The target is a MoaD/ThiS family protein from Betaproteobacteria.

Target sequence: MSVVHINLPVPLRKLAKGATSIECQANTVLDALLKLDEIDASISARLLEDDRSALKRYINVYVDGKHISKTGGLQTTLANSSKLEIVTAFAGG

Starting antibody Fv, numbered sequentially along each chain: VH: QVQLVQSGAEVKKPGASVKVSCKASGYTDTDDAISWVRQAPGQGLEWMGVISSSDLEDYAQKLQGRVTMTTDTSTSTAYMELRSLRSDDTAVYYCARFEKDGKHVWGQGTTVTVSS VL: DIQMTQSPSSLSASVGDRVTITCRASEDVRHYLSWYQQKPGKAPKLLIYAASTRQTGVPSRFSGSGSGTDFTLTISSLQPEDFATYYCQQVYSGHTFGQGTKLEIK

Predicted complex (target, then binder):
């Protein structure tokens, strides 16, 4: 189990009671995103398609500065102290 | 082909509120977002905020506390409400969305005039 | 909010000229940068998104480049229909616009 840090985009911070970042234990990106539901049960459903096979099209995730499309998508493995960043590119990213 | 049709022009007094609607016609994706942008006379574009179909919201810091964006999926309509209006809120208000096929669709604009 | 600084604020050029417009972000916005064209009385029209990707139907004389904080829109051979105001917009966080660049054709 890796301890990872997730930087939250502004739209999620209201659901996270104002937190700008979250620390959790997760082995993959998907696992980390699902762990956000411990804060508010609705979070992962706002980020993922209904079957959890893909991110919604305006959601982007970076691990240690690299977009996960280059590292294995939602199955990207996480190292201890990995830094995840969620970007909500609603207006054409 | 999606089109965005906005509600008609509004004239308001300072202190009032305005609610602009933006109705999508045609096919819409379940995972899209609606942005709101305004433009005062002779001025540049000002982003106001965005709301996604999953109810993720982000507002311009300048407008935080005065603006609310909502959607009604049953009517394919987005709304922007701006409260406590002042004369410098006089502008054309646009809704816009980024379509899955790469198109960026804008509404026709709604003129809101705030005068005493 | 991330500040976007466009330059120049206005310029005049002749048909056939190469025109460049720059945009600088106060913070790293990766590639999340769009360029718009706006003509008087009309809604803006998207030209470029993701820093360098042309929107469908946009002529190839329009190109975008840059990443991080420094971005450029280039019109390689200016046409009469290109006089307009041009805006950059970062869409990384808070979706702020630059102040605009008015392009006048001599």
């Amino acid at each position: 189990m890796s301890v990872v840090h997730i930087n939250l985009p502004v739209p999620l911070r209201k659901l996270a009671k104002g937190a700008t970042s979250i620390e959790c234990q997760a082995n993959t990106v998907l696992d980390a995103l699902l762990k956000l539901d411990e804060i508010d049960a609705s979070i992962s459903a706002r980020l993922l398609e209904d079957d959890r096979s893909a991110l919604k099209r305006y959601i982007n995730v970076y691990v240690d500065g690299k977009h996960i499309s280059k590292t294995g998508g939602l199955q990207t493995t996480l190292a201890n102290s990995s830094k995840l960043e969620i970007v909500t590119a609603f207006a054409g990213g | 082909q999606v089109q965005l049709v906005q509600s008609g022009a509004e004239v308001k007094k300072p202190g009032a509120s305005v609610k602009v609607s933006c109705k999508a016609s045609g096919y819409t994706d379940t995972d899209d977002a609606i942005s709101w942008v305004r433009q005062a006379p002779g001025q540049g574009l000002e982003w106001m905020g965005v709301i996604s179909s999953s109810d993720l919201e982000d507002y311009a810091q300048k407008l935080q506390g005065r603006v609310t964006m909502t959607t009604d999926t049953s009517t394919s309509t987005a709304y922007m409400e701006l409260r406590s209006l002042r004369s410098d809120d006089t502008a054309v208000y646009y809704c816009a969305r980024f379509e899955k096929d790469g198109k960026h669709v804008w509404g026709q604009g709604t003129t809101v005039t705030v005068s005493s | 909010d991330i500040q976007m600084t466009q330059s120049p604020s206005s310029l005049s050029a002749s048909v056939g000229d190469r025109v460049t417009i720059t945009c600088r972000a106060s913070e790293d916005v990766r590639h999340y940068l769009s360029w718009y064209q706006q003509k008087p009385g009309k809604a803006p029209k998207l030209l470029i998104y993701a820093a360098s990707t042309r929107q469908t139907g946009v002529p190839s004389r329009f190109s975008g480049s840059g990443s991080g904080t420094d971005f450029t829109l280039t019109i390689s051979s200016l046409q009469p229909e290109d006089f307009a105001t041009y805006y950059c917009q970062q869409v990384y966080s808070g979706h702020t616009f630059g102040q605009g660049t008015k392009l006048e054709i001599k």

Nothing here is tested at the bench: all structures and effects on binding are computed.

The first candidate changes heavy Glu99 to Lys, light Arg30 to Phe and light Ser93 to Glu, after which the antibody is predicted to bind much more loosely. In CDR-L1, Arg30 lies against target Tyr62 and forms a salt bridge with target Glu85, whereas the uncharged Phe only grazes Glu85. Light Glu93 gains a salt bridge with target Arg13, and heavy position 99 stays peripheral. The lost Glu85 pairing is a plausible cause, though it is not isolated here. The starting design remains the parent sequence.

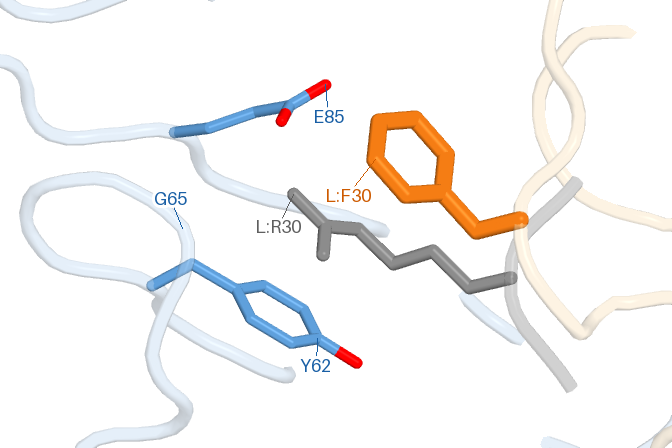
Light Arg30 to Phe near target Tyr62 and Glu85, with the old side chain gray, the new one orange and target residues blue. Each close-up shows one of several predicted models, with close polar atoms joined by dashes; the text counts only contacts that most of the models share.

Changing heavy Phe98 to Ile, heavy Lys100 to Trp and light Arg30 to Val is predicted to render the antibody far less sticky toward the target. In the parent sequence, the two CDR-H3 residues engage target Arg57, Phe98 through a backbone hydrogen bond and Lys100 through side-chain contact, and Phe98 also meets target Gly92. The candidate yields no reliable binding geometry, so its contacts cannot show which substitution is responsible.

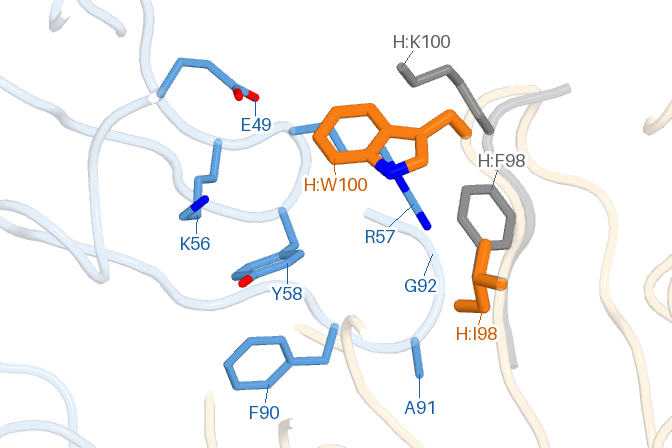
Heavy Phe98 to Ile and Lys100 to Trp, overlaid on the parent pose near target Arg57, Tyr58 and Gly92.

Introducing light Tyr32 to Ile alone lowers the predicted affinity. This CDR-L1 tyrosine spans target strand residues Asn60, Tyr62 and Val87, reaches Ala89 and Gly93 in the target's C-terminal tail, and hydrogen-bonds to Tyr62. Ile preserves most of the packing but loses the hydrogen bond and the reach to Gly93, suggesting that a nonpolar filler is not enough here.

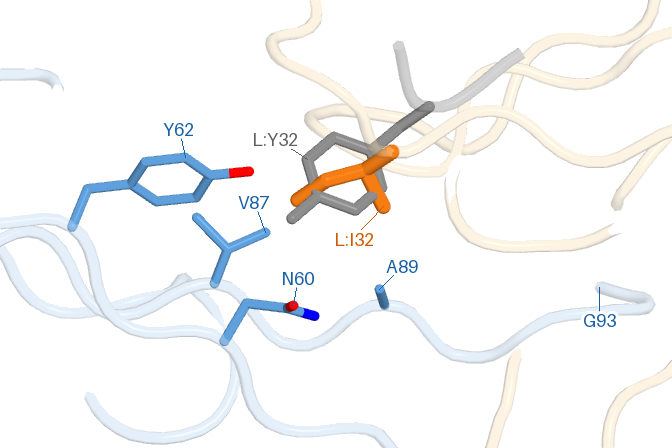
Light Tyr32 to Ile among target Asn60, Tyr62, Val87, Ala89 and Gly93.

The computed effect of heavy Asp32 to Tyr, Leu56 to Val and Glu57 to Pro on binding is strongly negative. In CDR-H2, Leu56 rests against target Pro11, Arg46 and Phe90. The shorter Val no longer reaches Phe90, and heavy Ser52 also loses touch with that ring. Heavy positions 32 and 57 contact the target only faintly before and after. Thinner packing or a loop strained by proline could contribute, but the substitutions cannot be separated.

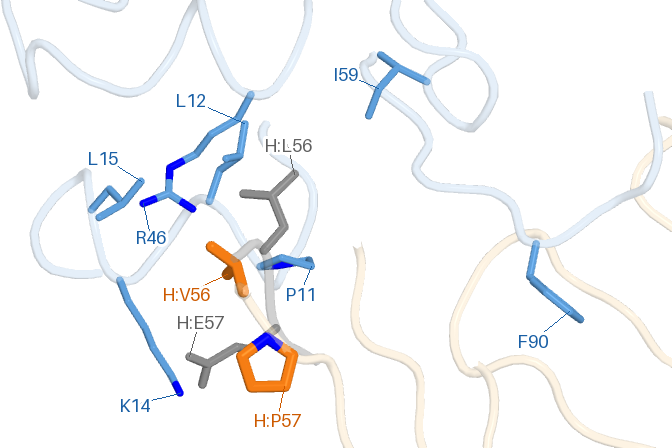
Heavy Leu56 to Val and Glu57 to Pro near target Pro11, Arg46 and Phe90.

With heavy Ser54 to Asp, heavy Glu57 to Thr and light Tyr32 to Phe, the candidate is expected to associate less readily than the parent sequence. In CDR-H2, Asp54 gains a salt bridge with target Lys56 but gives up the serine's hydrogen bonds to target Tyr58 and the target Arg46 backbone. Heavy Thr57 remains marginal. Light Phe32, lacking the hydroxyl, loses the bond to target Tyr62 and the contact with target Gly93, just as Ile does. The new charge pairing apparently fails to repay these losses.

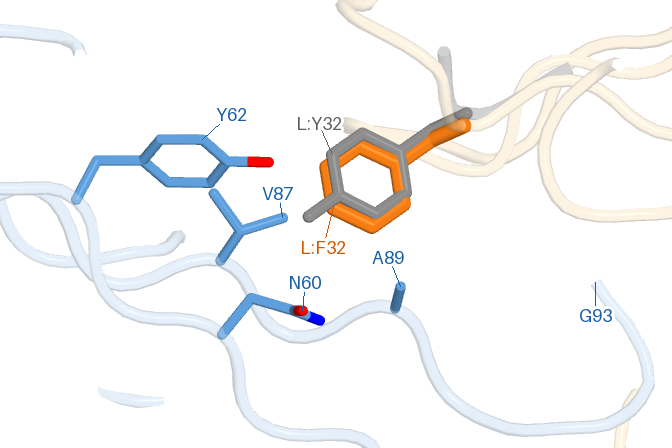
Light Tyr32 to Phe beside target Asn60, Tyr62, Val87, Ala89 and Gly93.

After heavy Glu99 to Val, light His31 to Pro and light Tyr49 to Gly, the antibody is expected to bind about as before. All three original residues sit at the fringe of the interface. Heavy Val99 gains a backbone hydrogen bond to target Arg57, light Pro31 still brushes target Tyr62, and the framework position, light 49, loses its faint contact with target Gly92. These side chains seem to contribute little, unless their effects cancel, and the parent sequence is kept.

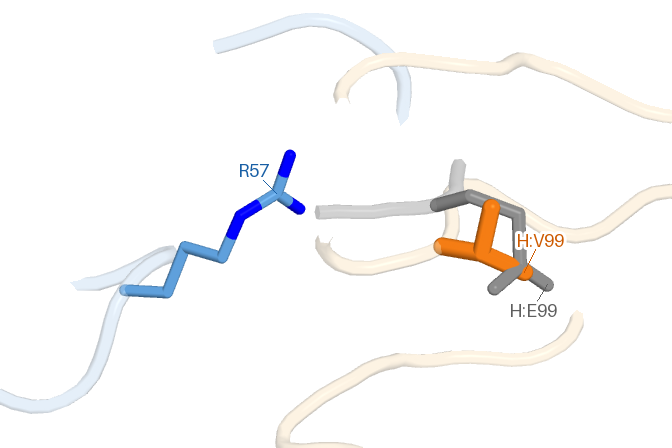
Heavy Glu99 to Val next to target Arg57.

Heavy Val50 to Leu, heavy Leu56 to Ile and light Tyr32 to Trp together leave the antibody, as modelled, about equally sticky. Heavy Leu50 keeps its contact with target Phe90, while heavy Ile56 trades Phe90 for target Thr88, so contact between position 56 and Phe90 is apparently dispensable. Light Trp32 packs less widely than Tyr but, unlike Ile or Phe, retains a hydrogen bond to target Tyr62. This fits a preference for an aromatic residue with a polar group, although other new hydrogen bonds may compensate. The substitutions are not retained.

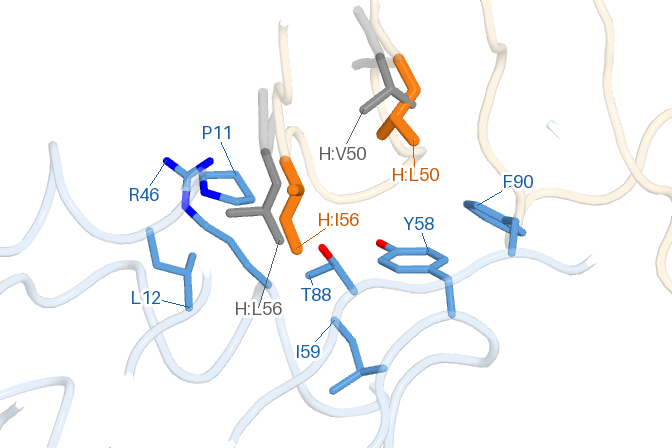
Heavy Val50 to Leu and Leu56 to Ile near target Pro11, Arg46, Thr88 and Phe90.

Introducing heavy Phe98 to Ile by itself reduces the computed affinity. The backbone hydrogen bond to target Arg57 survives, and the side chain exchanges contact with target Gly92 for contact with target Arg57, Tyr58 and Ala91. A longer list of neighbours is thus no guarantee of improvement. A flat ring may fit beside the target's tail better than a β-branched side chain does.

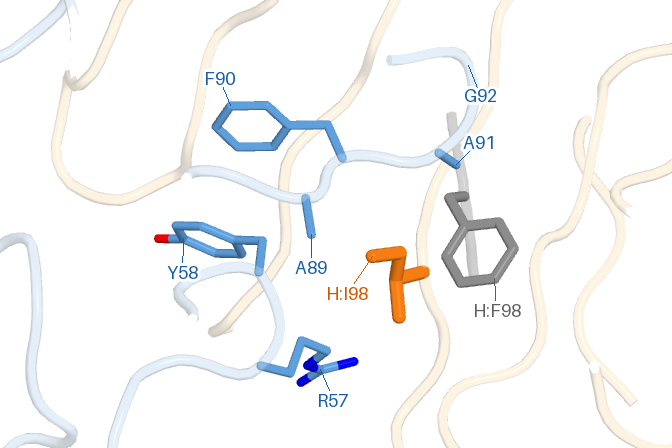
Heavy Phe98 to Ile among target Arg57, Tyr58, Ala91 and Gly92.

The predicted effect of heavy Lys100 to Arg on binding is roughly neutral. Both long, basic side chains lie along target Arg57. Arg brings its positive charge close to that of the target residue, while light His31 gains a hydrogen bond to the target Gly93 backbone. Any repulsion appears small or offset, and Lys stays in the parent sequence.

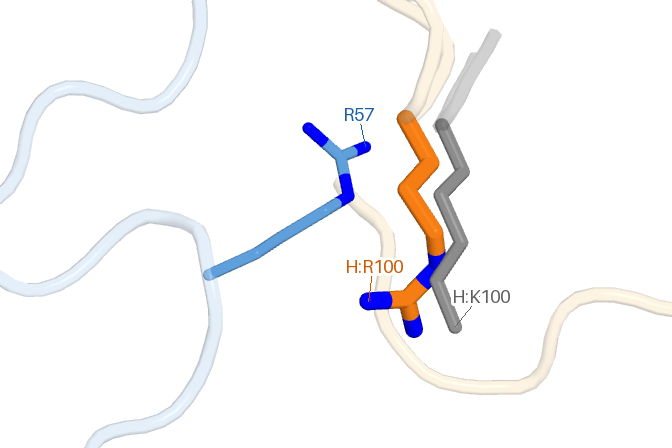
Heavy Lys100 to Arg alongside target Arg57.

The candidate carrying light Arg30 to Asp is expected to associate less readily than the parent sequence. The short acidic side chain only skims target Tyr62 and cannot pair with target Glu85, which has the same charge. This isolated substitution supports a role for the length and positive charge of Arg, consistent with the earlier candidates containing Phe or Val here.

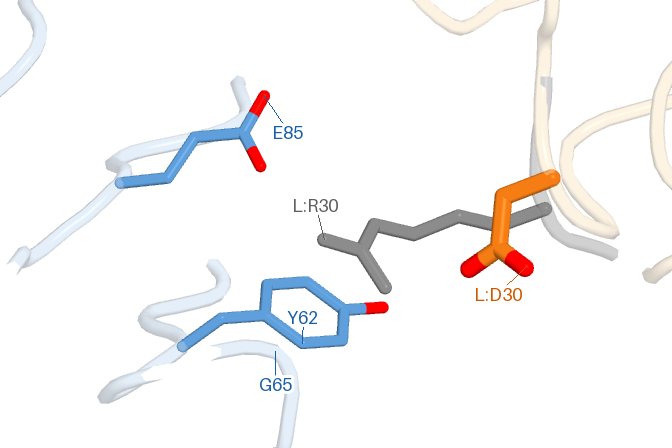
Light Arg30 to Asp near target Tyr62 and Glu85.

After heavy Phe98 to Val, the antibody is predicted to bind far more loosely. Val keeps the backbone bond to target Arg57 and touches target Phe90 and Ala91, but the pose shifts. The target's terminal Gly92 and Gly93 now meet heavy framework residues Val37 and Trp47, while light Arg30 loses its packing against target Tyr62 and light Tyr32 its hydrogen bond to it. The ring at heavy position 98 may therefore help position the tail, with the smaller Val a poorer replacement than Ile.

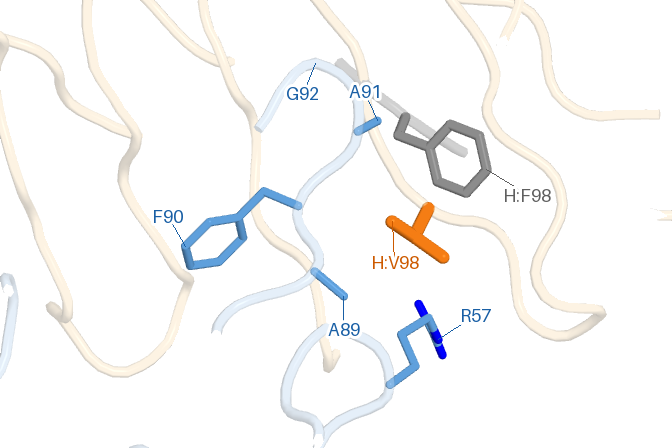
Heavy Phe98 to Val with target Arg57, Phe90, Ala91 and Gly92.

Heavy Asp31 to Asn is predicted to make the antibody neither more nor less sticky. In CDR-H1, Asp31 contacts target Lys56 and Arg57 but also lies near the like-charged target Glu49. Neutral Asn removes that repulsion yet keeps only a glancing contact with Arg57. The gain and loss plausibly balance, and Asp is kept.

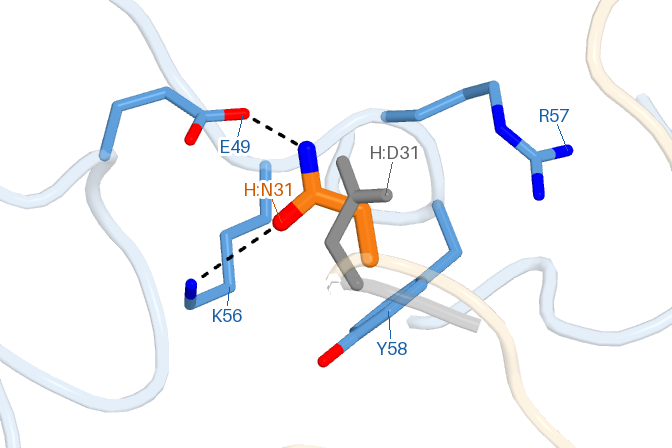
Heavy Asp31 to Asn near target Glu49, Lys56 and Arg57.

Introducing heavy Phe98 to Ile, heavy Glu99 to Lys and light Val91 to Ile lowers the modelled affinity. In CDR-L3, Ile91 extends the valine's contact with target Ala91 to Ala89 and Gly92. Heavy Lys99 hardly engages the target, and heavy Ile98 again keeps its backbone bond to target Arg57 while losing Gly92. The outcome resembles that of Ile98 alone, so the added light-chain packing provides no evident rescue.

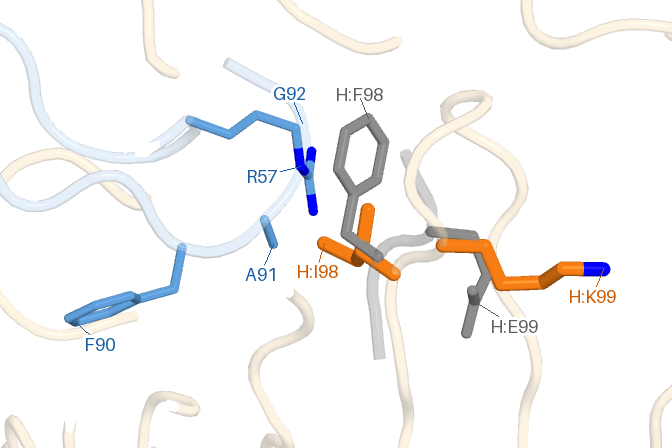
Heavy Phe98 to Ile and Glu99 to Lys near target Arg57, Ala91 and Gly92.

The computed effect of heavy Phe98 to His, light Ser93 to Thr and light His95 to Leu on binding is positive. Heavy His98 preserves both a flat ring and the backbone bond to target Arg57, and now lies against target Phe90 and Ala91. In CDR-L3, Leu95 contacts Ala91 where His met Phe90, while Thr93 remains at the edge near target Val10. Heavy Ser52 gains a hydrogen bond to target Tyr58, though this also appears in candidates that fare worse. A better fit around the tail is a reasonable inference, but no single substitution can be credited. All three enter the parent sequence.

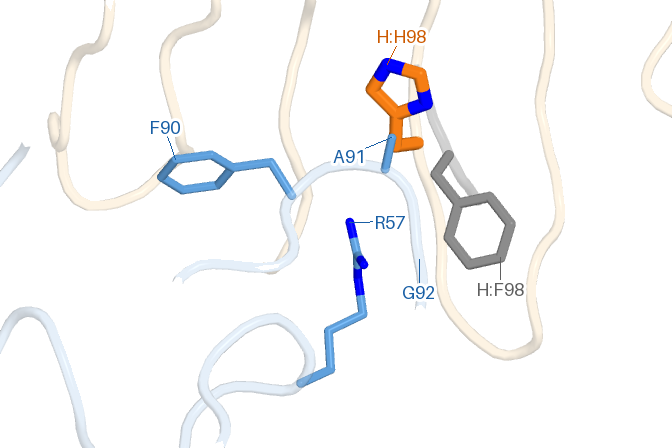
Heavy Phe98 to His beside target Arg57, Phe90, Ala91 and Gly92.

With heavy Ser52 to Thr, the candidate is predicted to associate much less readily than this new parent sequence. Both CDR-H2 residues sit against target Tyr58 and Phe90, but Thr loses the hydrogen bond to Tyr58, and light Tyr32 loses contact with target Gly93. The added methyl group may misalign the hydroxyl in a confined space, although the contacts alone do not account for so large an effect. Ser is kept.

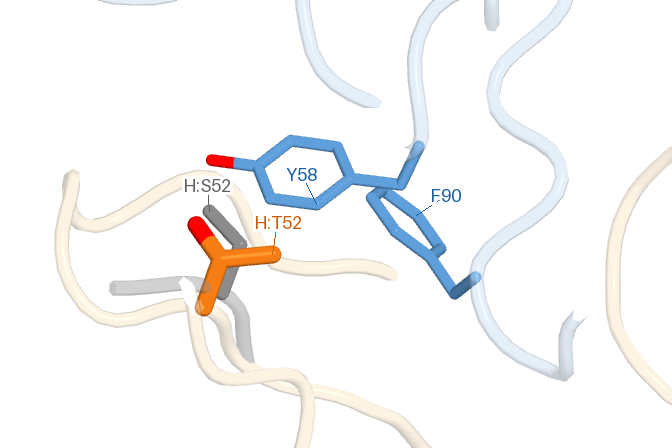
Heavy Ser52 to Thr next to target Tyr58 and Phe90.

After heavy Ala33 to Pro, the antibody is predicted to bind more tightly. In CDR-H1, Ala touches only target Phe90, whereas the proline ring meets both Phe90 and Tyr58. The adjacent heavy Asp32 gains a salt bridge with target Arg57, while heavy Asp31 loses a backbone bond to that residue. Proline packs well against aromatic rings and may also hold the loop in a suitable shape. This substitution is retained.

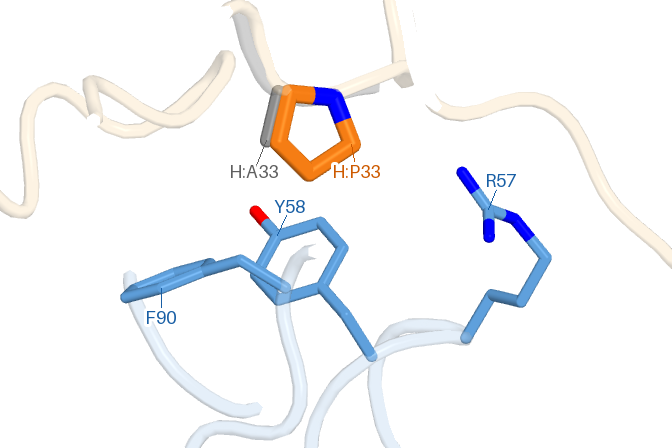
Heavy Ala33 to Pro near target Arg57, Tyr58 and Phe90.

The best design overall combines heavy Ala33 to Pro and Phe98 to His with light Ser93 to Thr and His95 to Leu. Its interface is modelled with confidence, and it is predicted to bind far better than the starting design.

Final sequence: VH: QVQLVQSGAEVKKPGASVKVSCKASGYTDTDDPISWVRQAPGQGLEWMGVISSSDLEDYAQKLQGRVTMTTDTSTSTAYMELRSLRSDDTAVYYCARHEKDGKHVWGQGTTVTVSS VL: DIQMTQSPSSLSASVGDRVTITCRASEDVRHYLSWYQQKPGKAPKLLIYAASTRQTGVPSRFSGSGSGTDFTLTISSLQPEDFATYYCQQVYTGLTFGQGTKLEIK

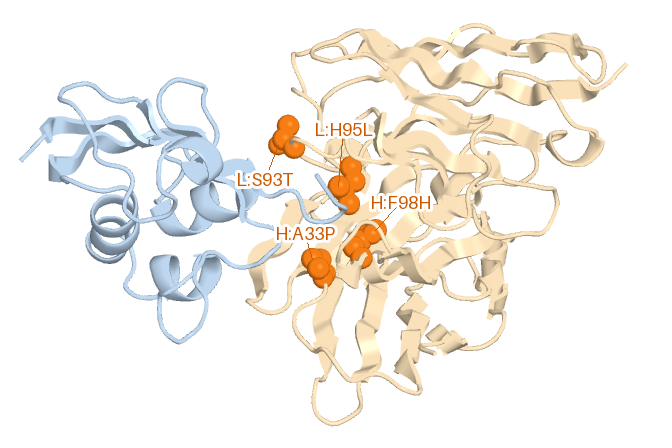
The final complex, with the target pale blue, the antibody pale orange and side chains differing from the start shown as orange spheres.

The predictions favor an antibody that fits closely around the target's C-terminal tail and neighbouring Tyr58. Heavy Pro33, Val50 and Leu56 supply nonpolar surface for target Phe90, and light Val91 and Leu95 do so for target Ala91. Heavy position 98 does best with a flat ring, His in the final design, and heavy position 52 with a small, unbranched serine. Heavy Ser54 hydrogen-bonds to target Arg46 and Tyr58, while acidic heavy Asp31 and Asp32 complement target Lys56 and Arg57.

On the target's strands, the predictions favor a long, basic side chain at light position 30 to pair with Glu85, which light Tyr92 also engages, and an aromatic at light position 32 that can hydrogen-bond to Tyr62. They argue against Ile or Val at heavy position 98, Thr at heavy position 52, removing the positive charge at light position 30 and placing a purely nonpolar residue at light position 32. Extra contacts bring little predicted benefit when they come at the expense of these features.